Scientist: The target is a Clan AA aspartic protease from Bacteroidales.

Target sequence: MPKIIPFKIIQLDAKSFHPILTGRLGDDDINLILDTGASRTVLGKHITKEFPTIECEAEEAFAAGINAQTMEVEQLEIPEITIGESTFENLLVFSTNLDGISEIYQKMAGLKIDGLIGCDFLVKYKATINFKMRKIVLYP

Starting minibinder: NKRIEEIVEAAEELVEEAARGGDRRPERAERLLEEAKKAAESGDFESAADALSQLLRELIPLQ

Structure prediction before any mutation:
């Protein structure tokens, strides 16, 4: 059965539009940027510290541009995450320090950003993004 | 103004940290930071916010 997830459009100013998905991880409400320009899904370390990391292969780190930059990026599997009212299990994500980025979004839009949903997720679930209806449709 | 300058300053710190990380210079992030700085200085906060939004995406190393 397809999963339907609404998104809201947040403006940083009159002309800057960002689609935001809401969800839950553990006991926390989370806000995720829907970003078709990102190859990988990333969550902030501030919400992923309790999850065990998995070995990040050098090829994946290199493809993510994590060569000589501090490799505070870890790969981990999220046992269960809720996006909208849909639950996803065993979601493979990257985790990195997003505190600086989140601070900027908080100052600009009053919204704490906890991560972004990238094309790895969108391709995996064969997403349709409907800006008119402000929803994505996924086919797990 | 003062709020935008704080945001640009935070973004500058992020770009500097990325630049210190190794052989690869984050050239696009640096250009976007300059766009944000110029826009903020001229009071064009919409352009500054747009540049900052693109900068944030560029600094996430999973592009």

Colleague: The structures and binding effects here are model predictions, so experiments might show something different.

Scientist: What does the binder mutation L62->F do in the first round?

Colleague: It is predicted to improve binding greatly and becomes the running best. This loop residue keeps its backbone hydrogen bond to target S39 and adds another. It still lies against target R40, V42, A64 and F94, trading I66 for A63. The ring may fill this largely nonpolar pocket better than leucine.

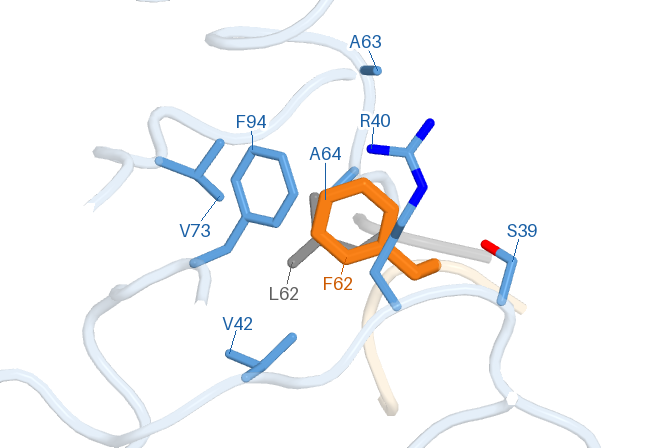
L62->F, with the old side chain gray, the new one orange and target residues, including S39, V42 and F94, blue. Here and below, any dashes link polar atoms that lie close in one sampled model; the text counts only contacts that most of the models share.

Scientist: What about S53->V with Q54->R, in helix 3?

Colleague: The pair is predicted to improve binding and is kept. V53 gives up serine's hydrogen bonds to target D13 and S16 and rests against L12 and S16, perhaps favoring a nonpolar fit. Position 54 has no lasting contact either way, but neither mutation is tested alone.

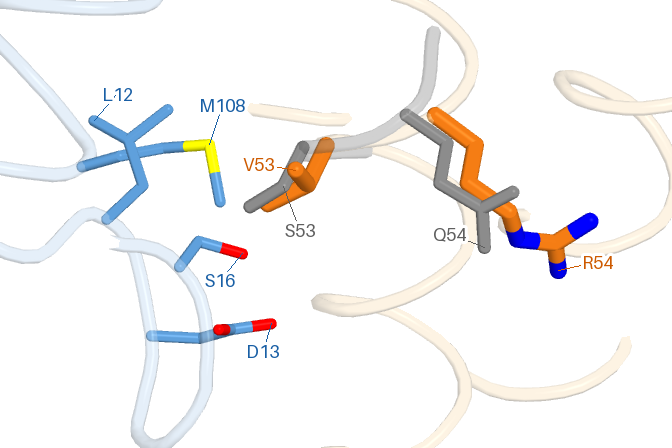
S53->V and Q54->R with target L12, D13, S16 and M108.

Scientist: And I60->M, in the loop after that helix?

Colleague: Predicted binding improves, so it stays. Isoleucine touches target I101, while methionine also reaches Y105 and L116. Its longer, flexible chain probably fits this hydrophobic patch better.

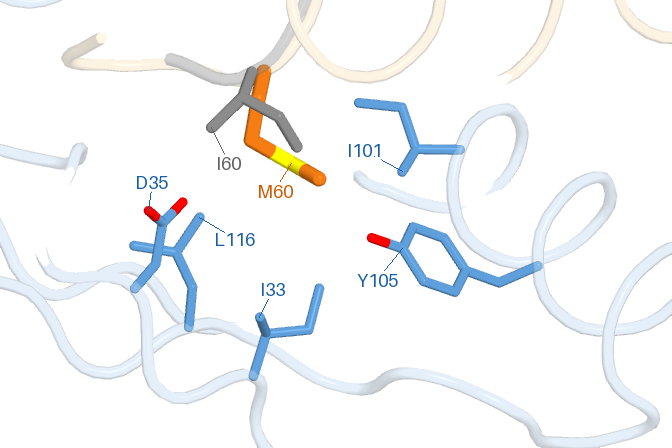
I60->M with target I101, Y105 and L116.

Scientist: How does A11->Y with F62->Y fare?

Colleague: It is predicted to impair binding severely and is dropped. The binder sits differently: Y11 in helix 1 hydrogen-bonds to the backbone of target N97, while Y62 leaves the pocket and only grazes target R40. Burying the added hydroxyl may be costly, though either mutation could be responsible.

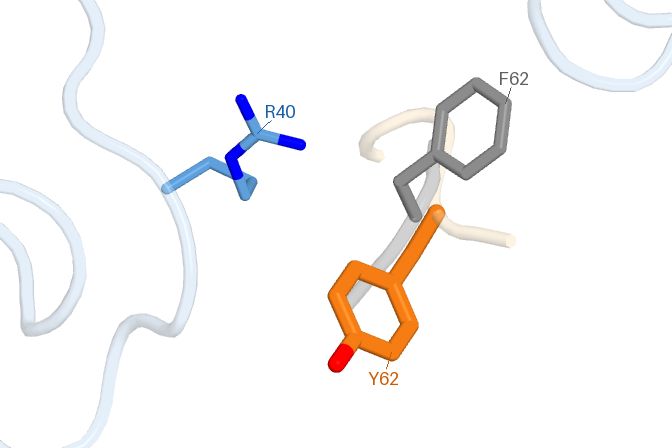
F62->Y near target R40, with the old binder laid onto the new pose.

Scientist: What comes of R3->T, A10->I and G21->S in helix 1?

Colleague: Together they are predicted to improve binding, and all carry forward. Where alanine meets only target K107, I10 also covers G100, E103 and I104. T3 loses arginine's hydrogen bonds to the target backbone, position 21 stays marginal, and binder E6 gains a salt bridge to target K107. The broader packing plausibly helps, but its share is unknown.

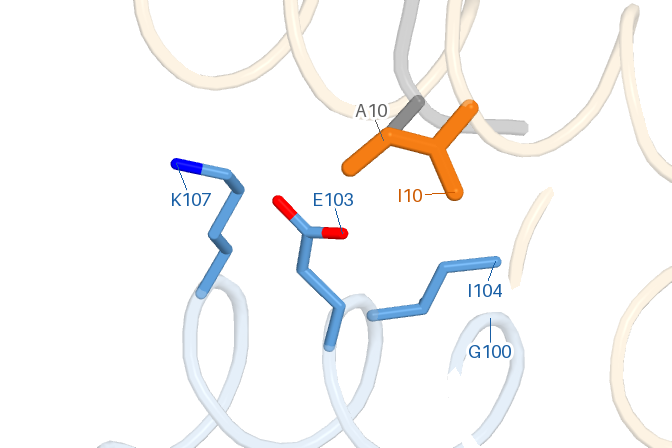
A10->I with target G100, E103, I104 and K107.

Scientist: And A18->D in helix 1 with E58->K in helix 3?

Colleague: Predicted binding is badly impaired, so both are discarded. The original residues lightly brush the target loop around I66. The variant cannot be placed reliably, so contacts cannot explain the loss.

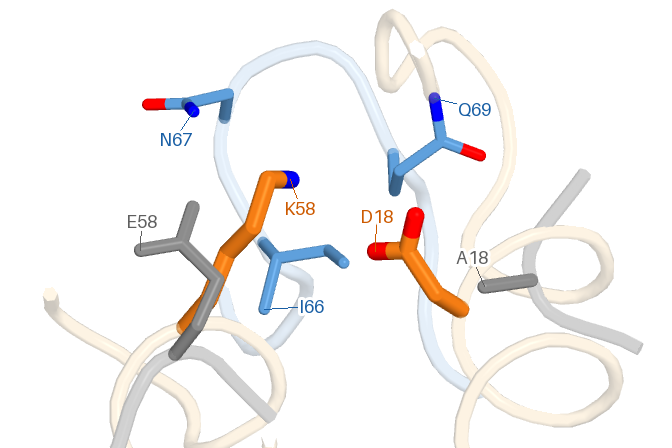
A18->D and E58->K laid onto the earlier pose, near target I66, N67 and Q69.

Scientist: What does R57->N do in helix 3?

Colleague: Predicted binding is about unchanged, and the running best keeps R57. Asparagine loses the salt bridge to target D35 and makes no steady contact, suggesting that this charge pair adds little.

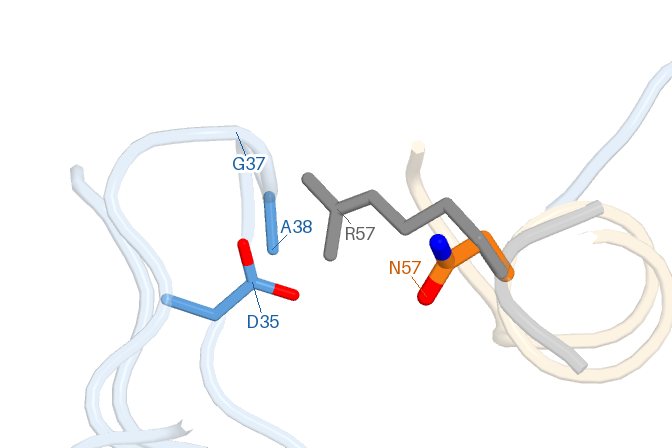
R57->N with target D35, G37 and A38.

Scientist: How about I7->L with A11->Y, in helix 1?

Colleague: They leave predicted binding much the same and are not kept. The binder shifts, and L7 only skims the target helix where isoleucine lies against I104, K107 and M108. Y11 hardly reaches target G100. New contacts from binder K2 and I4 to target K107 may offset the losses.

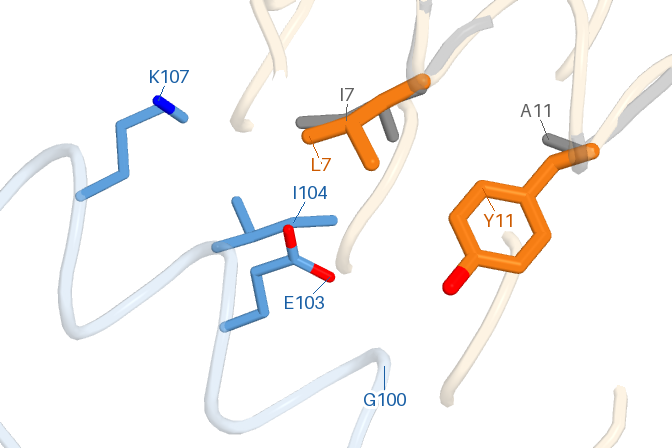
I7->L and A11->Y near target G100, I104 and K107, with the old binder laid onto the new pose.

Scientist: And the loop mutations R24->T and F62->Q?

Colleague: They are predicted to impair binding sharply, so the running best stands. Position 24 has little contact to lose. In a different pose, Q62 merely grazes target S39 and R40, without phenylalanine's packing or backbone bonds. That loss seems the likelier cause, though it is not isolated.

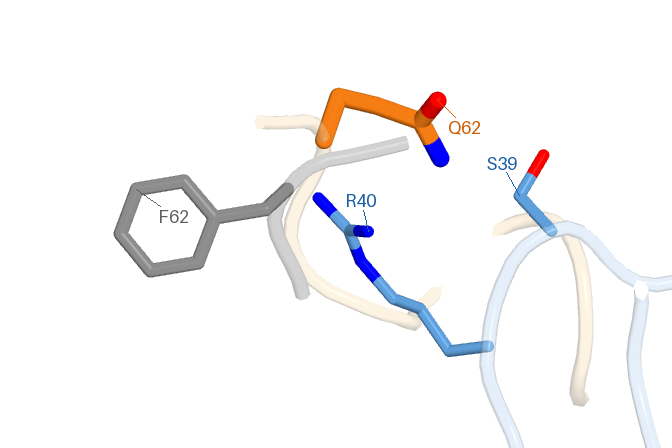
F62->Q near target S39 and R40, with the old binder laid onto the new pose.

Scientist: What about F62->G alone?

Colleague: A large impairment of binding is predicted, and F62 stays. The pose changes, leaving glycine in faint contact with target R40. The ring probably helps seat the loop for backbone pairing.

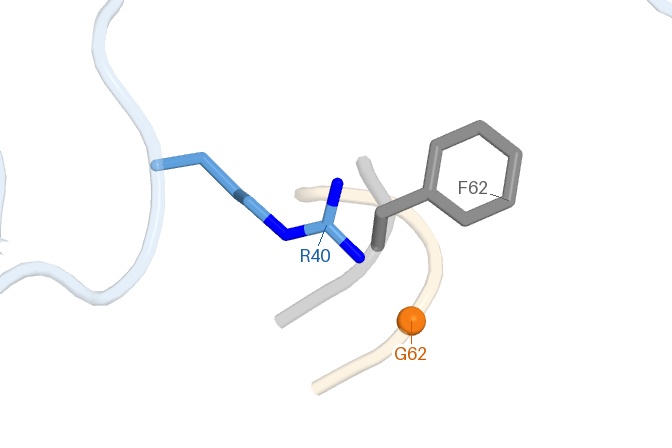
F62->G near target R40, with the old binder laid onto the new pose.

Scientist: And F62->G together with another loop mutation, D23->H?

Colleague: Predicted binding is roughly level with the running best, which stays. Here G62 makes backbone hydrogen bonds with target S39, R40 and A64, so the loop can apparently seat without a ring. Position 23 only swaps a glancing contact with target Q69 for N67, which does not explain the rescue.

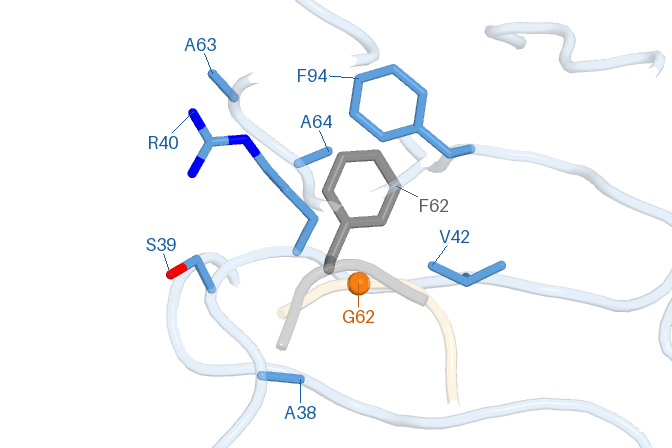
F62->G with target S39, R40, A64 and F94.

Scientist: What happens with A49->R and D50->S in helix 3?

Colleague: This round is predicted to improve binding, and both join the running best. Alanine scarcely reaches the target, whereas R49 lies along D13 and M108 and hydrogen-bonds to the backbone of L12 and M108. S50 removes a negative charge beside target D13. Added bonds, reduced repulsion or both could account for the gain.

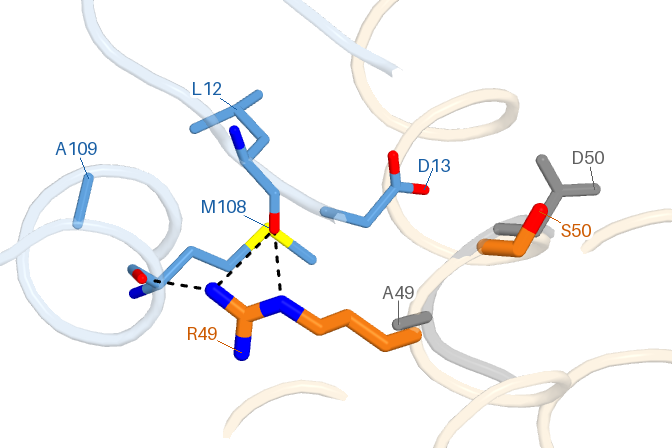
A49->R and D50->S with target L12, D13 and M108.

Scientist: How does E6->F fare in helix 1?

Colleague: It is predicted to impair binding and is set aside. Phenylalanine still touches target K107 but cannot form glutamate's salt bridge, so charge seems useful here.

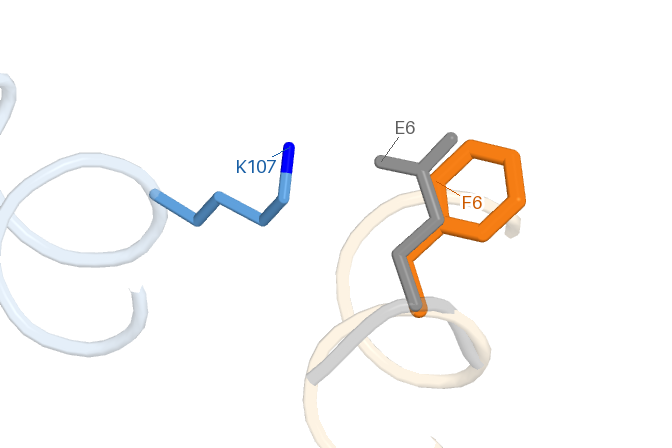
E6->F with target K107.

Scientist: And I7->V with the loop mutation P61->A?

Colleague: Predicted binding is impaired, and neither is kept. V7 retains isoleucine's partners. Proline nestles among target V42, M71, L98 and L116, but alanine only brushes I66 and N67 as the binder shifts. That points toward position 61 without proving it.

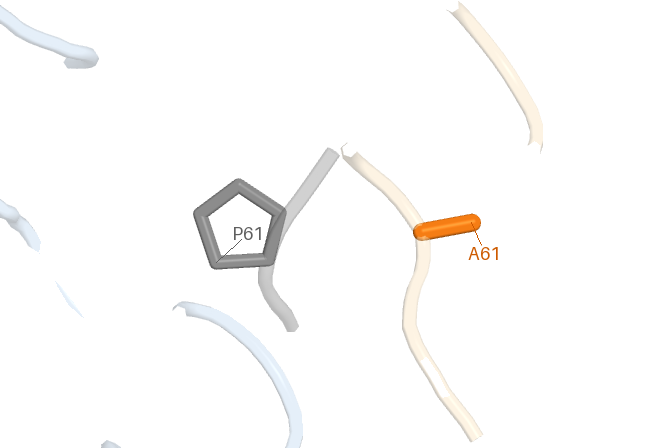
P61->A, with the old binder laid onto the new pose.

Scientist: What does I7->W do?

Colleague: It is predicted to impair binding heavily, so I7 remains. Tryptophan keeps target K107 and M108 but loses I104, and binder I10 and V53 also lose contacts. Its bulk may disturb the neighboring packing.

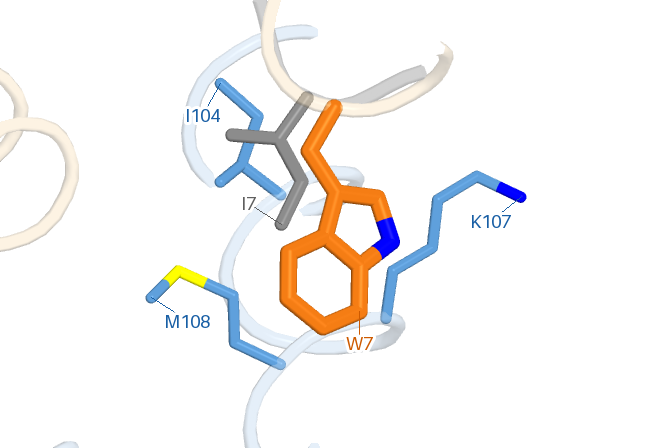
I7->W with target I104, K107 and M108.

Scientist: What about P61->I?

Colleague: The prediction is impaired binding, and proline stays. Isoleucine leaves proline's pocket and skims target G65 and I66, while binder F62 loses hydrogen bonds to target S39 and A64. Being hydrophobic is apparently not enough here.

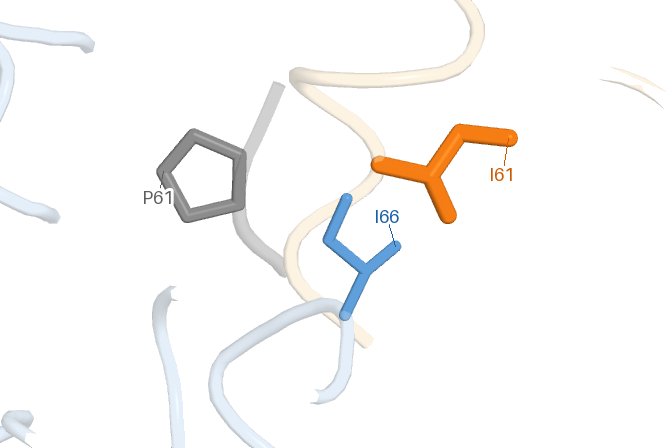
P61->I near target I66, with the old binder laid onto the new pose.

Scientist: And L14->K in helix 1?

Colleague: It is predicted to impair binding and is dropped. Leucine rests on target G100, which lysine hardly touches. A charged side chain probably suits this close contact poorly.

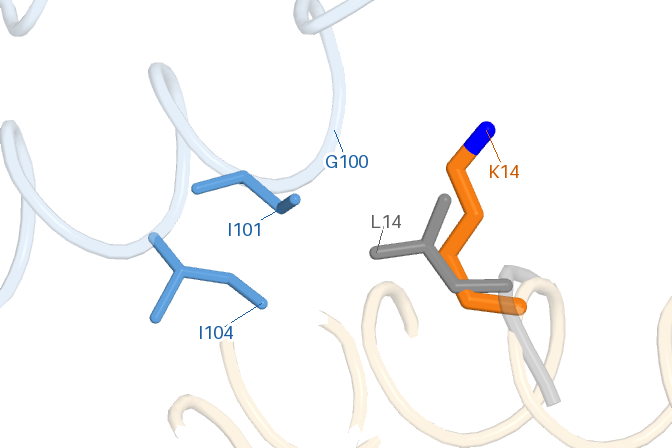
L14->K with target G100, I101 and I104.

Scientist: How does P61->A do alone?

Colleague: It impairs predicted binding, leaving the running best unchanged. Alanine again trades the pocket for faint contact with target I66 and N67, and binder F62 loses its hold on target S39 and R40. Proline's rigid ring likely both fills the pocket and positions its neighbor.

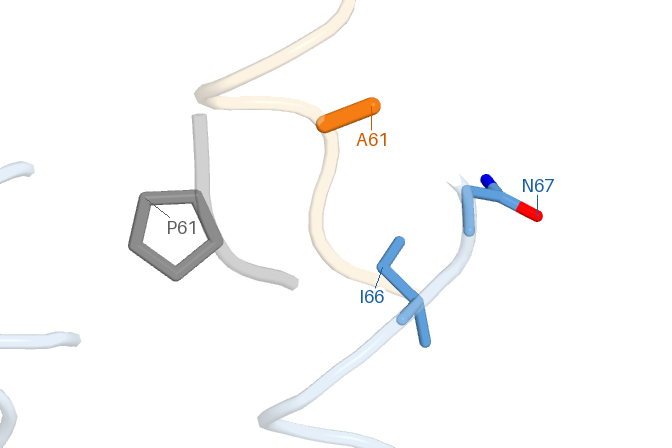
P61->A near target I66 and N67, with the old binder laid onto the new pose.

Scientist: Which design is best overall?

Colleague: The one carrying R3->T, A10->I, G21->S, A49->R, D50->S, S53->V, Q54->R, I60->M and L62->F. It is predicted to bind far better than the start, with a confidently modelled interface.

Final sequence: NKTIEEIVEIAEELVEEAARSGDRRPERAERLLEEAKKAAESGDFESARSALVRLLRELMPFQ

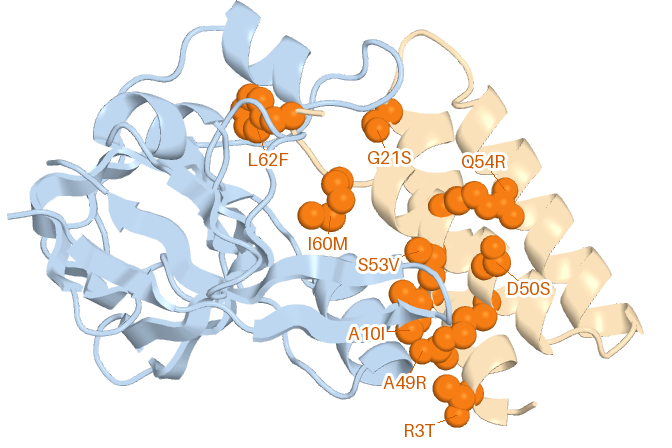
The final complex, with the target pale blue, the binder pale orange and side chains that differ from the start as orange spheres.

Scientist: What does this target want from a binder?

Colleague: The predictions favor a loop with flexible, nonpolar M60, rigid P61 and aromatic F62, filling hydrophobic pockets while pairing its backbone with target S39 and A64. Along the target helix from G100 to M108, they favor aliphatic side chains at binder positions 7, 10 and 14, and an acidic residue at 6 facing target K107. In binder helix 3, they favor a long hydrogen-bond donor at 49, a neutral residue at 50 and a small nonpolar one at 53, though these, like I10, are supported only in combination.

They disfavor tryptophan at 7, lysine at 14, phenylalanine at 6 and replacing P61. Variants that replace F62 usually lose the pose, and the one that holds level keeps the loop's backbone pairing.